A leucine set in a strand, with a lysine and a glutamine close by, offered a nonpolar foothold on a largely charged face of the target, a bacterial protein of the GYD domain superfamily. Variants of a helical minibinder of 66 residues were compared against this protein. Nothing was measured in a laboratory: every structure was predicted, and every outcome was judged from the computed interface.

Target sequence: MPHYLMLTKLTERGRKTVRDHPERVEEVNREVERMVQGVKVLQQWFLLGPYDFATIILAPDNWSASFIAMEMGSRGTVETITMPAMRMEDFTTFMRAEDKAAHIREHNPHLALDMPG

Starting binder: SEREKRLKEARKVYKELKDKGYLTPDEIEDFESDLKDMEQIDDEDLKPYFRTFMRYAAKAEAEAQQ

Predicted structure:
Amino acid sequence: MPHYLMLTKLTERGRKTVRDHPERVEEVNREVERMVQGVKVLQQWFLLGPYDFATIILAPDNWSASFIAMEMGSRGTVETITMPAMRMEDFTTFMRAEDKAAHIREHNPHLALDMPG
Amino acid sequence: SEREKRLKEARKVYKELKDKGYLTPDEIEDFESDLKDMEQIDDEDLKPYFRTFMRYAAKAEAEAQQ
């Protein structure tokens, strides 16, 4: 299932809400999970810097991730940047597969891996 | 396996809280959805998902006992 990294910046209103009711962060995570079937908040970190939270989200597609980002932004408590993400192990596995394909093509020029079908 | 151990523990914790009457209807729906999703999630995501599940369970138990 696709992973997304969401970087969250609290607005002034959002900072007051979190300071007064820190439990709202987990409540919002549950609300996010209810918005779209199959969405889950896997990890969340508080940050020091221009963003306040980093959140790893499972979502089935870009549609689901986009809906969540729009819905969260509409509340006036946060501004978000959301990007597709990949676990480093998955990335490494993919790169090893591409290296094998390139090696096969280099040593077997009659095997064109870009042929259709 | 480690996957099966985590699933078994999550189900056990949920059943205990539900049987004690510590869960609201909304929480029951949430935890049942979580358990179903844990059955489908791959092994590498299961550990962080399980940690979040157990934290939610501990919070629900603490709130029910106050």
């Amino acid at each position: 299932m696709p992973h997304y990294l969401m970087l969250t910046k609290l607005t002034e209103r959002g900072r007051k809400t979190v300071r007064d009711h820190p439990e709202r962060v987990e409540e919002v995570n549950r609300e996010v999970e209810r918005m779209v079937q199959g969405v889950k908040v896997l990890q969340q970190w508080f940050l020091l810097g221009p963003y306040d939270f980093a959140t790893i989200i499972l979502a089935p597609d870009n549609w689901s991730a986009s809906f969540i980002a729009m819905e969260m932004g509409s509340r006036g408590t946060v501004e978000t940047i959301t990007m597709p993400a990949m676990r480093m192990e998955d990335f490494t596995t993919f790169m090893r597969a591409e290296d094998k394909a390139a090696h096969i093509r280099e040593h077997n020029p009659h095997l064109a891996l870009d042929m259709p079908g | 396996s480690e996957r099966e151990k985590r699933l078994k523990e999550a189900r056990k914790v949920y059943k205990e809280l539900k049987d004690k009457g510590y869960l609201t209807p909304d929480e029951i729906e949430d935890f049942e959805s979580d358990l179903k999703d844990m059955e489908q999630i791959d092994d590498e995501d299961l550990k962080p998902y399980f940690r979040t599940f157990m934290r939610y369970a501990a919070k629900a138990e603490a709130e029910a006992q106050q």

The starting binder, which had no reliable placement on the target, served as the first working design.

## Step 1: Asp37Phe

Asp37Phe, in the binder's second helix, came out behind in the prediction and was dropped. An aromatic ring replaced a carboxylate, but neither version docked convincingly, so contacts could not explain the difference.

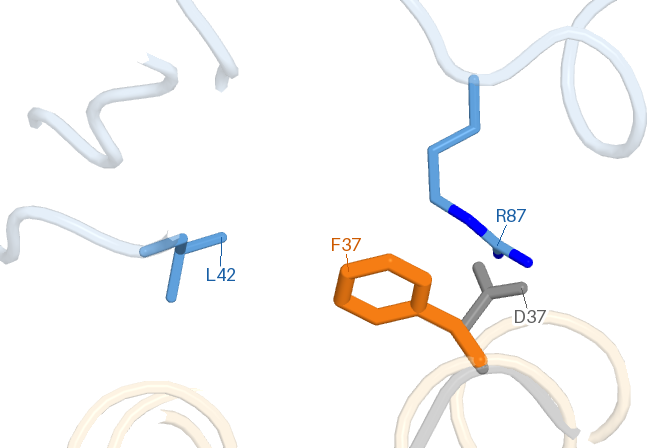
Asp37Phe with target Leu42 and Arg87, the old binder laid onto the new pose, with the old side chain gray, the new one orange and target residues blue. Only one of the repeated predictions is pictured each time, with dashes for its possible hydrogen bonds; the text counts only contacts that most of the models share.

## Step 2: Asp42Leu and Glu44His

With Asp42Leu in a binder loop and Glu44His in the third helix, predicted binding was weaker. Removing these acids left the pose unresolved, and the starting sequence was retained.

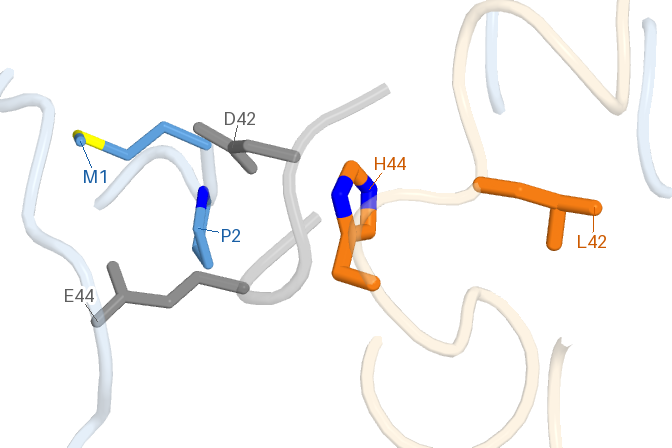
Asp42Leu and Glu44His with target Met1 and Pro2, the old binder laid onto the new pose.

## Step 3: Asp26Val and Asp37Phe

Combining Asp26Val and Asp37Phe in the second helix greatly improved the modelled interface, and both entered the working design. A defined pose emerged, with binder Phe37 against target Lys40 and Leu58, whose aliphatic carbons suit a nonpolar ring. Binder Val26 only grazed target Arg34. Since Asp37Phe alone had not helped, Asp26Val evidently mattered, although its slight contact did not show why.

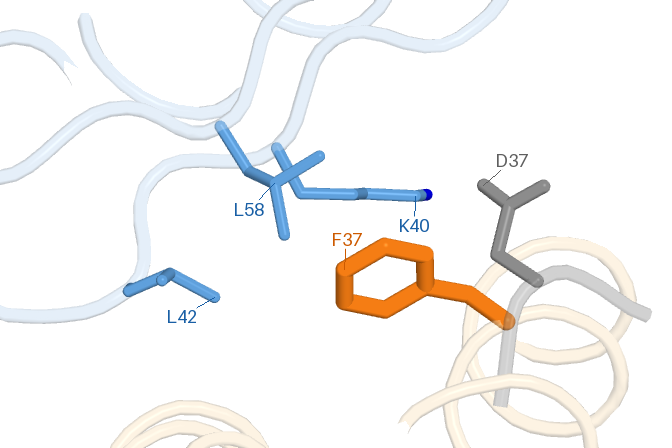
Asp37Phe with target Lys40, Leu42 and Leu58.

## Step 4: Pro48Ser

Pro48Ser, in the third helix, strengthened predicted binding and was kept. Proline had rested against target Gln43; serine hydrogen-bonded to it and touched target Leu42. Restoring a backbone amide hydrogen may also have steadied the helix. Elsewhere, binder Glu44 no longer lay near the like charge of target Asp90, while binder Lys59 lost its salt bridge to target Glu27.

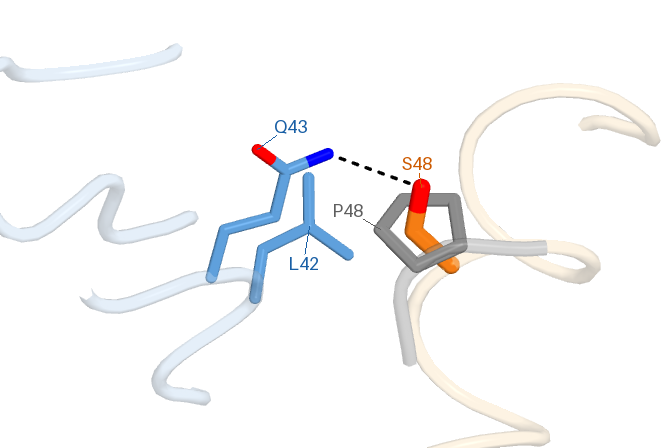
Pro48Ser with target Leu42 and Gln43.

## Step 5: Glu44Ser

Glu44Ser was expected to hurt and was set aside. The glutamate had lain along target Arg87 in a salt bridge, despite the nearby negative charge of target Glu89. Serine hydrogen-bonded to both, apparently too little to replace the ion pair and its packing.

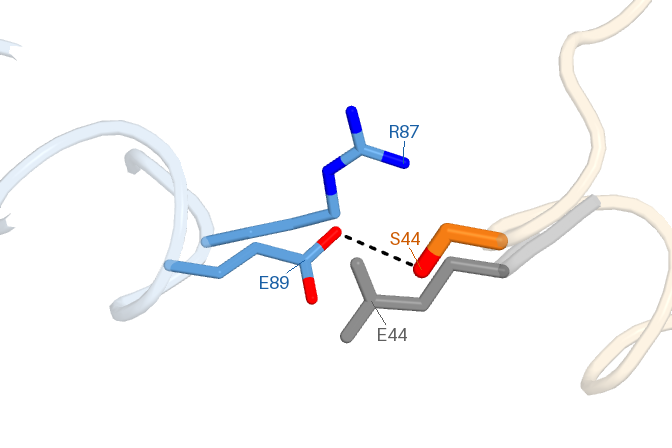
Glu44Ser with target Arg87 and Glu89.

## Step 6: Tyr49Phe

Predicted binding was essentially unchanged by Tyr49Phe in the third helix, and tyrosine stayed. The ring still met target Lys40 and Leu42 but lost its Val41 contact and its hydrogen bond to Glu33. The hydroxyl seemed dispensable, though new contacts may have compensated: binder Asp45 packed against target His3, and binder Lys59 paired with target Glu26.

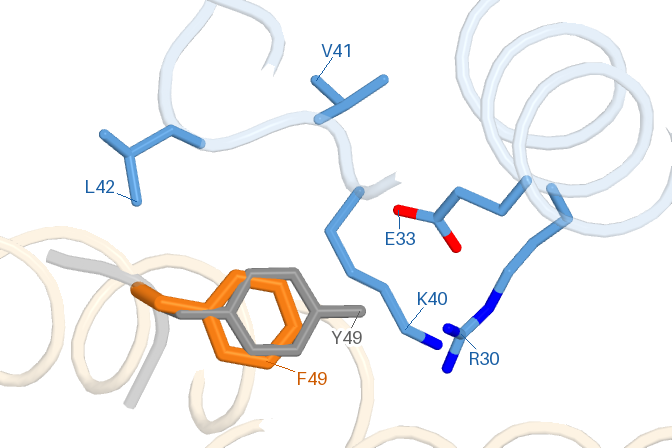
Tyr49Phe with target Arg30, Glu33, Lys40, Val41 and Leu42.

## Step 7: Tyr49Gly and Tyr56Phe

The modelled interface deteriorated sharply with Tyr49Gly and Tyr56Phe, and neither was kept. Glycine retained only a faint contact with target Leu42, while binder Phe56 stayed on target Arg30 and reached Glu26. Losing the ring at position 49 was a plausible cause, but this pair could not separate the effects.

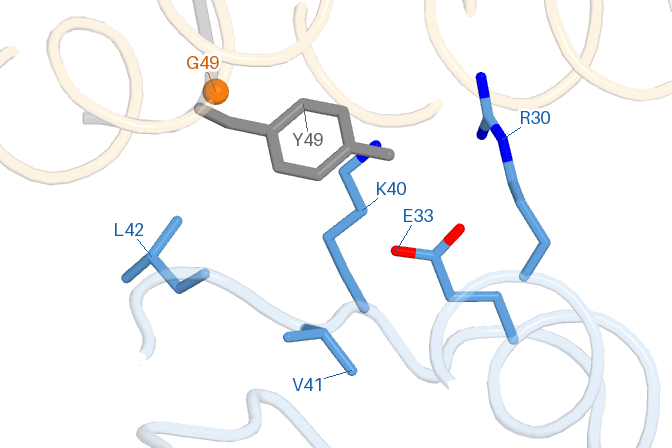
Tyr49Gly with target Arg30, Glu33, Lys40, Val41 and Leu42.

## Step 8: Phe37Tyr and Asp42Glu

Phe37Tyr with Asp42Glu came out far behind in the prediction. Binder Phe37 had nestled among target Met1, Lys40 and Leu58, and binder Asp42 had formed a salt bridge with target Arg87. Adding just a hydroxyl and a methylene left no dependable pose, and neither mutation could be blamed individually.

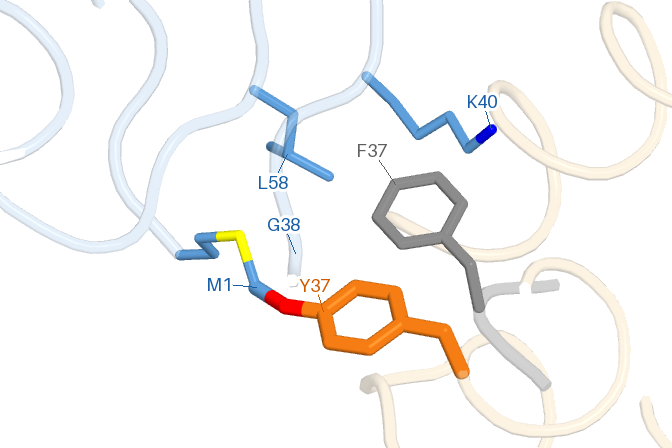
Phe37Tyr with target Met1, Gly38, Lys40 and Leu58.

## Step 9: Asp45Val

Asp45Val, in the third helix, greatly reduced predicted binding. The aspartate had hydrogen-bonded to target His3, paired with Arg87 and lain against Leu42 and Leu58. Valine could supply neither polar interaction, which probably explained why the binder's placement became uncertain.

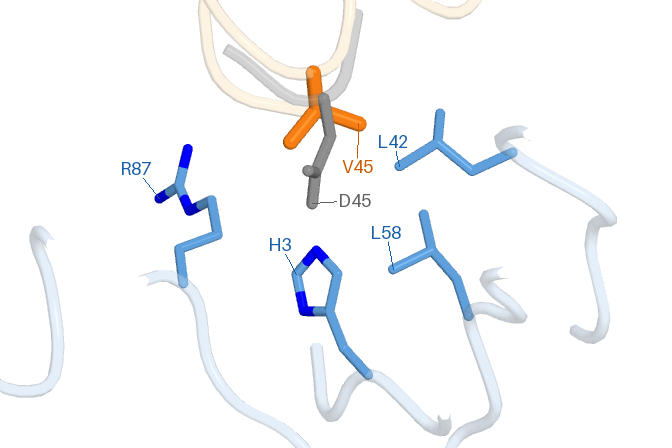
Asp45Val with target His3, Leu42, Leu58 and Arg87.

## Step 10: Phe37Arg

With Phe37Arg, predicted binding was far weaker, and no reliable pose remained. A positive side chain was presumably ill suited to the ring's place beside target Met1, Leu58 and the likewise positive Lys40.

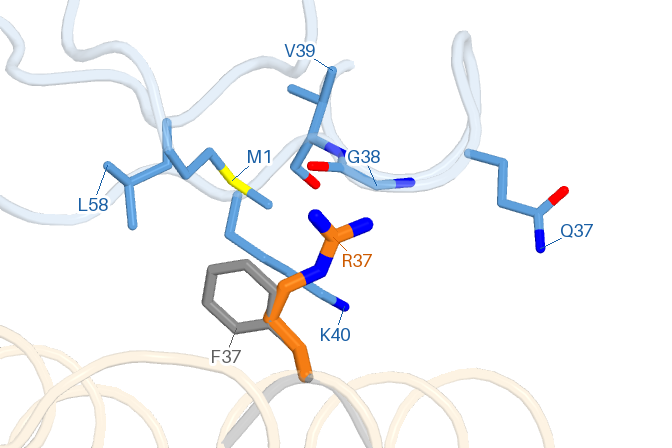
Phe37Arg laid onto the earlier pose, with target Met1, Gln37, Gly38, Val39, Lys40 and Leu58.

## Step 11: Glu44Arg and Arg55Glu

The third-helix charge reversals Glu44Arg and Arg55Glu were expected to hurt badly. Binder Arg44 gained salt bridges to target Glu89 and Asp90 but, despite a backbone hydrogen bond, faced Arg87 with a like charge. Binder Asp42 also lost its bridge to that arginine, and position 55 gave up its packing and ion pair with target Glu26. Either mutation could have caused the decline.

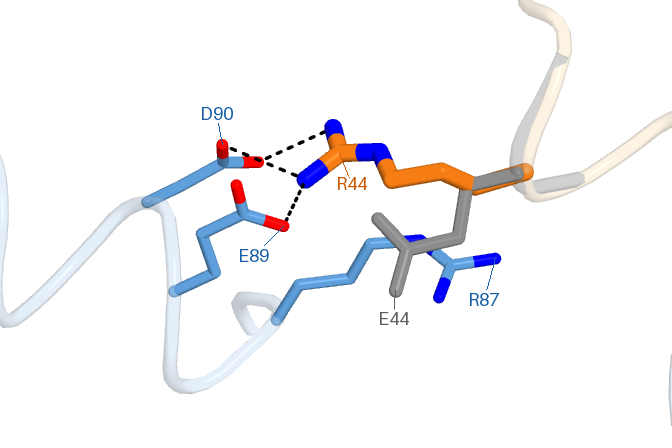
Glu44Arg with target Arg87, Glu89 and Asp90.

## Step 12: Asp42Pro

Asp42Pro made the modelled interface deteriorate markedly. The binder loop lost its salt bridge to target Arg87, and proline found no lasting contact. The missing charge was a likely cause, perhaps compounded by proline's constraint on the backbone.

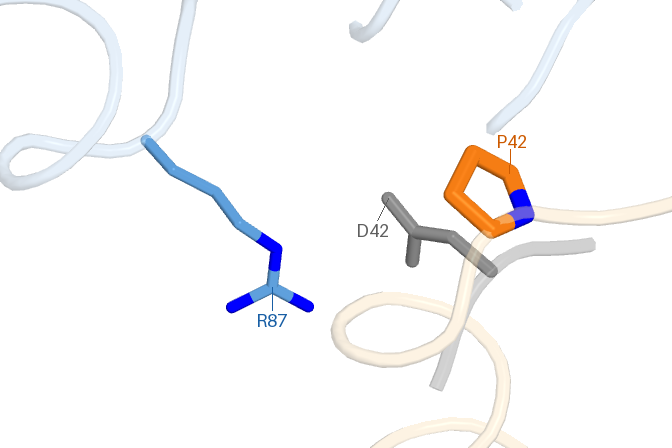
Asp42Pro with target Arg87.

## Step 13: Lys59Asn

Lys59Asn, in the third helix, came out about level in the prediction and was not adopted. Lysine had merely brushed target Glu23, Glu26 and Glu27. Asparagine hydrogen-bonded to Glu26, perhaps just offsetting the loss of a diffuse charge attraction.

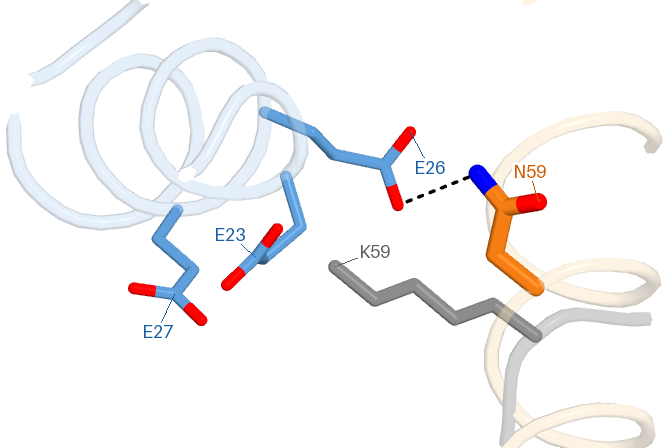
Lys59Asn with target Glu23, Glu26 and Glu27.

## Step 14: Tyr56Phe

On its own, Tyr56Phe reduced predicted binding. This third-helix ring kept its contact with target Arg30 and added Glu26, while binder Tyr49 lost its hydrogen bond to target Glu33. That bond had seemed dispensable in step 6, so the explanation was incomplete. The decline was smaller than in step 7, suggesting that Tyr49Gly had added substantial harm there.

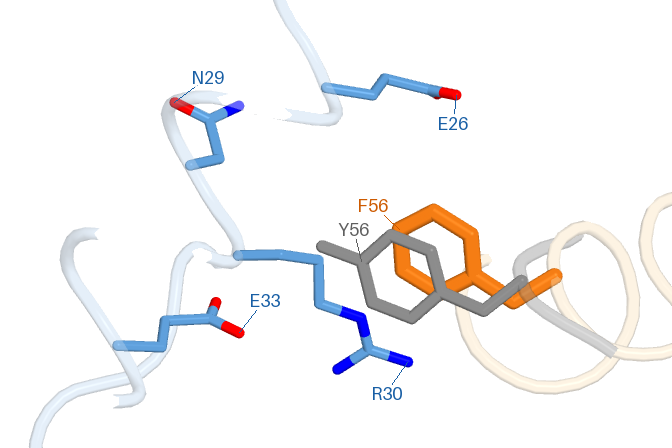
Tyr56Phe with target Glu26, Asn29, Arg30 and Glu33.

## Step 15: Tyr49Trp

Tyr49Trp fell far behind in the prediction. The indole touched target Glu33, Lys40 and Val41, but lost the hydrogen bond to Glu33 and the contact with Leu42. Because phenylalanine had been tolerated without that bond, excess bulk and separation from the leucine were the likelier causes.

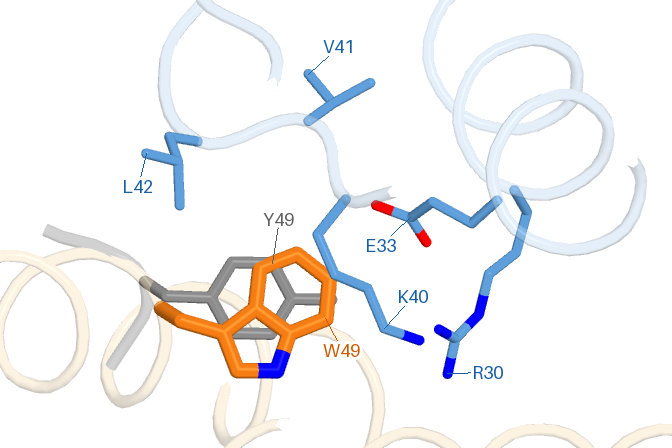
Tyr49Trp with target Arg30, Glu33, Lys40, Val41 and Leu42.

## Step 16: Ile41Lys

Predicted binding was much weaker with Ile41Lys in the binder loop. Isoleucine had only skimmed target Leu58, yet the variant could not be docked with confidence. So small a contact did not explain the loss; isoleucine may have supported the loop's shape.

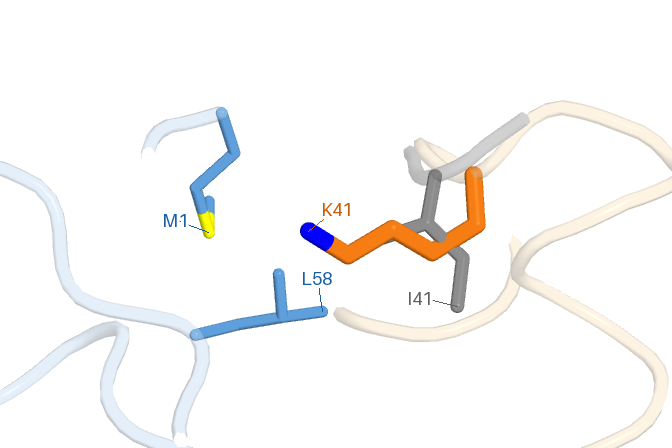
Ile41Lys laid onto the earlier pose, with target Met1 and Leu58.

## Step 17: Lys59Thr

Lys59Thr improved predicted binding and joined the working design. In place of lysine's glancing contacts, threonine both hydrogen-bonded to target Glu26 and packed against it. Asparagine had made such a bond without benefit, so the packing, now shared by binder Tyr56, probably mattered. The gain came although binder Ser48 left target Leu42 and binder Glu63 approached the like charge of target Glu27.

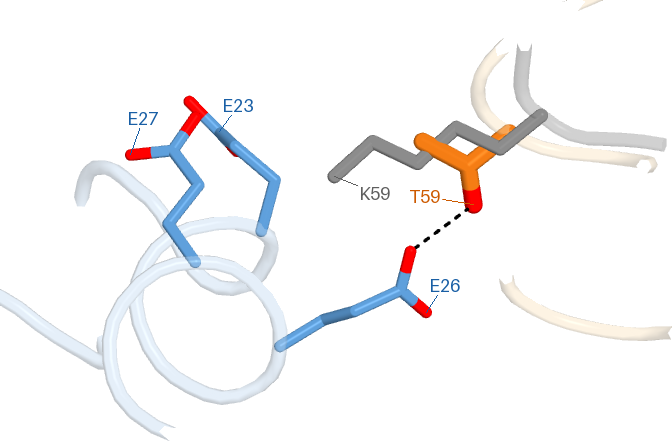
Lys59Thr with target Glu23, Glu26 and Glu27.

## Step 18: Phe37Glu

Phe37Glu severely weakened predicted binding and was discarded. The ring had covered target Lys40, Leu42 and Leu58, whereas glutamate yielded no trustworthy pose. Any attraction to the lysine apparently could not make up for placing a charge beside the leucines.

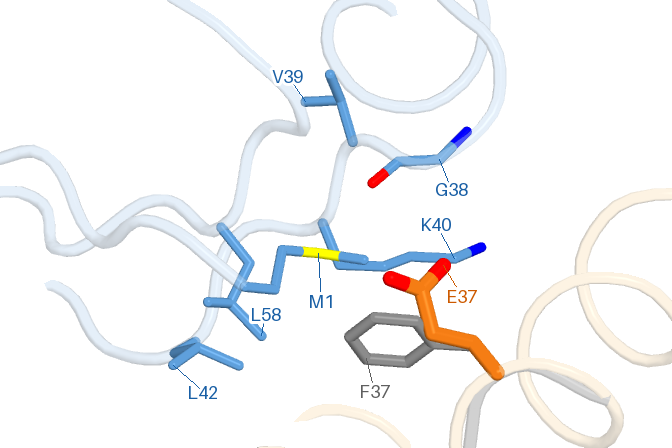
Phe37Glu laid onto the earlier pose, with target Met1, Gly38, Val39, Lys40, Leu42 and Leu58.

## The design and its site

The best design, from step 17, carried Asp26Val, Asp37Phe, Pro48Ser and Lys59Thr. It came out far ahead of the start in the prediction, with a confidently modelled interface.

Final binder: SEREKRLKEARKVYKELKDKGYLTPVEIEDFESDLKFMEQIDDEDLKSYFRTFMRYAATAEAEAQQ

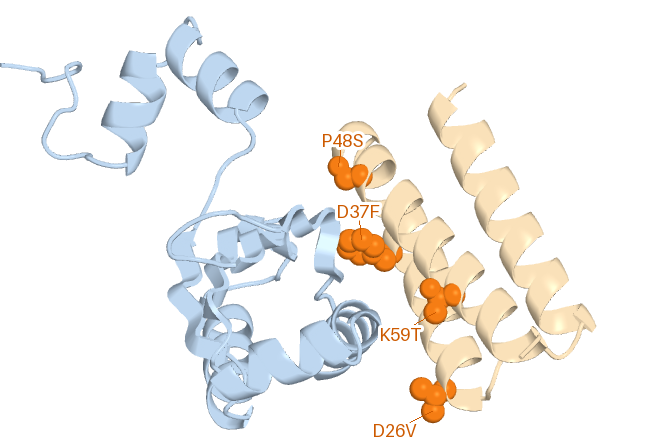
The final complex, with the target pale blue, the binder pale orange and side chains that differ from the start as orange spheres.

The predictions favored an aromatic center over target Lys40, Leu42 and Leu58: phenylalanine at binder position 37, in the company of valine at 26, and tyrosine or phenylalanine at 49. Beside it, they favored binder Asp42, Glu44 and Asp45 gathered around target Arg87. Small hydroxyl side chains suited binder positions 48 and 59, and tyrosine suited 56, where it hydrogen-bonded to target Glu33 in the final model. Binder Asp30 and Asp34 also formed salt bridges with target Arg30, but were never varied.

The predictions disfavored either charge at binder position 37, lysine at 41, tryptophan and probably glycine at 49, and the removal of any acid facing target Arg87.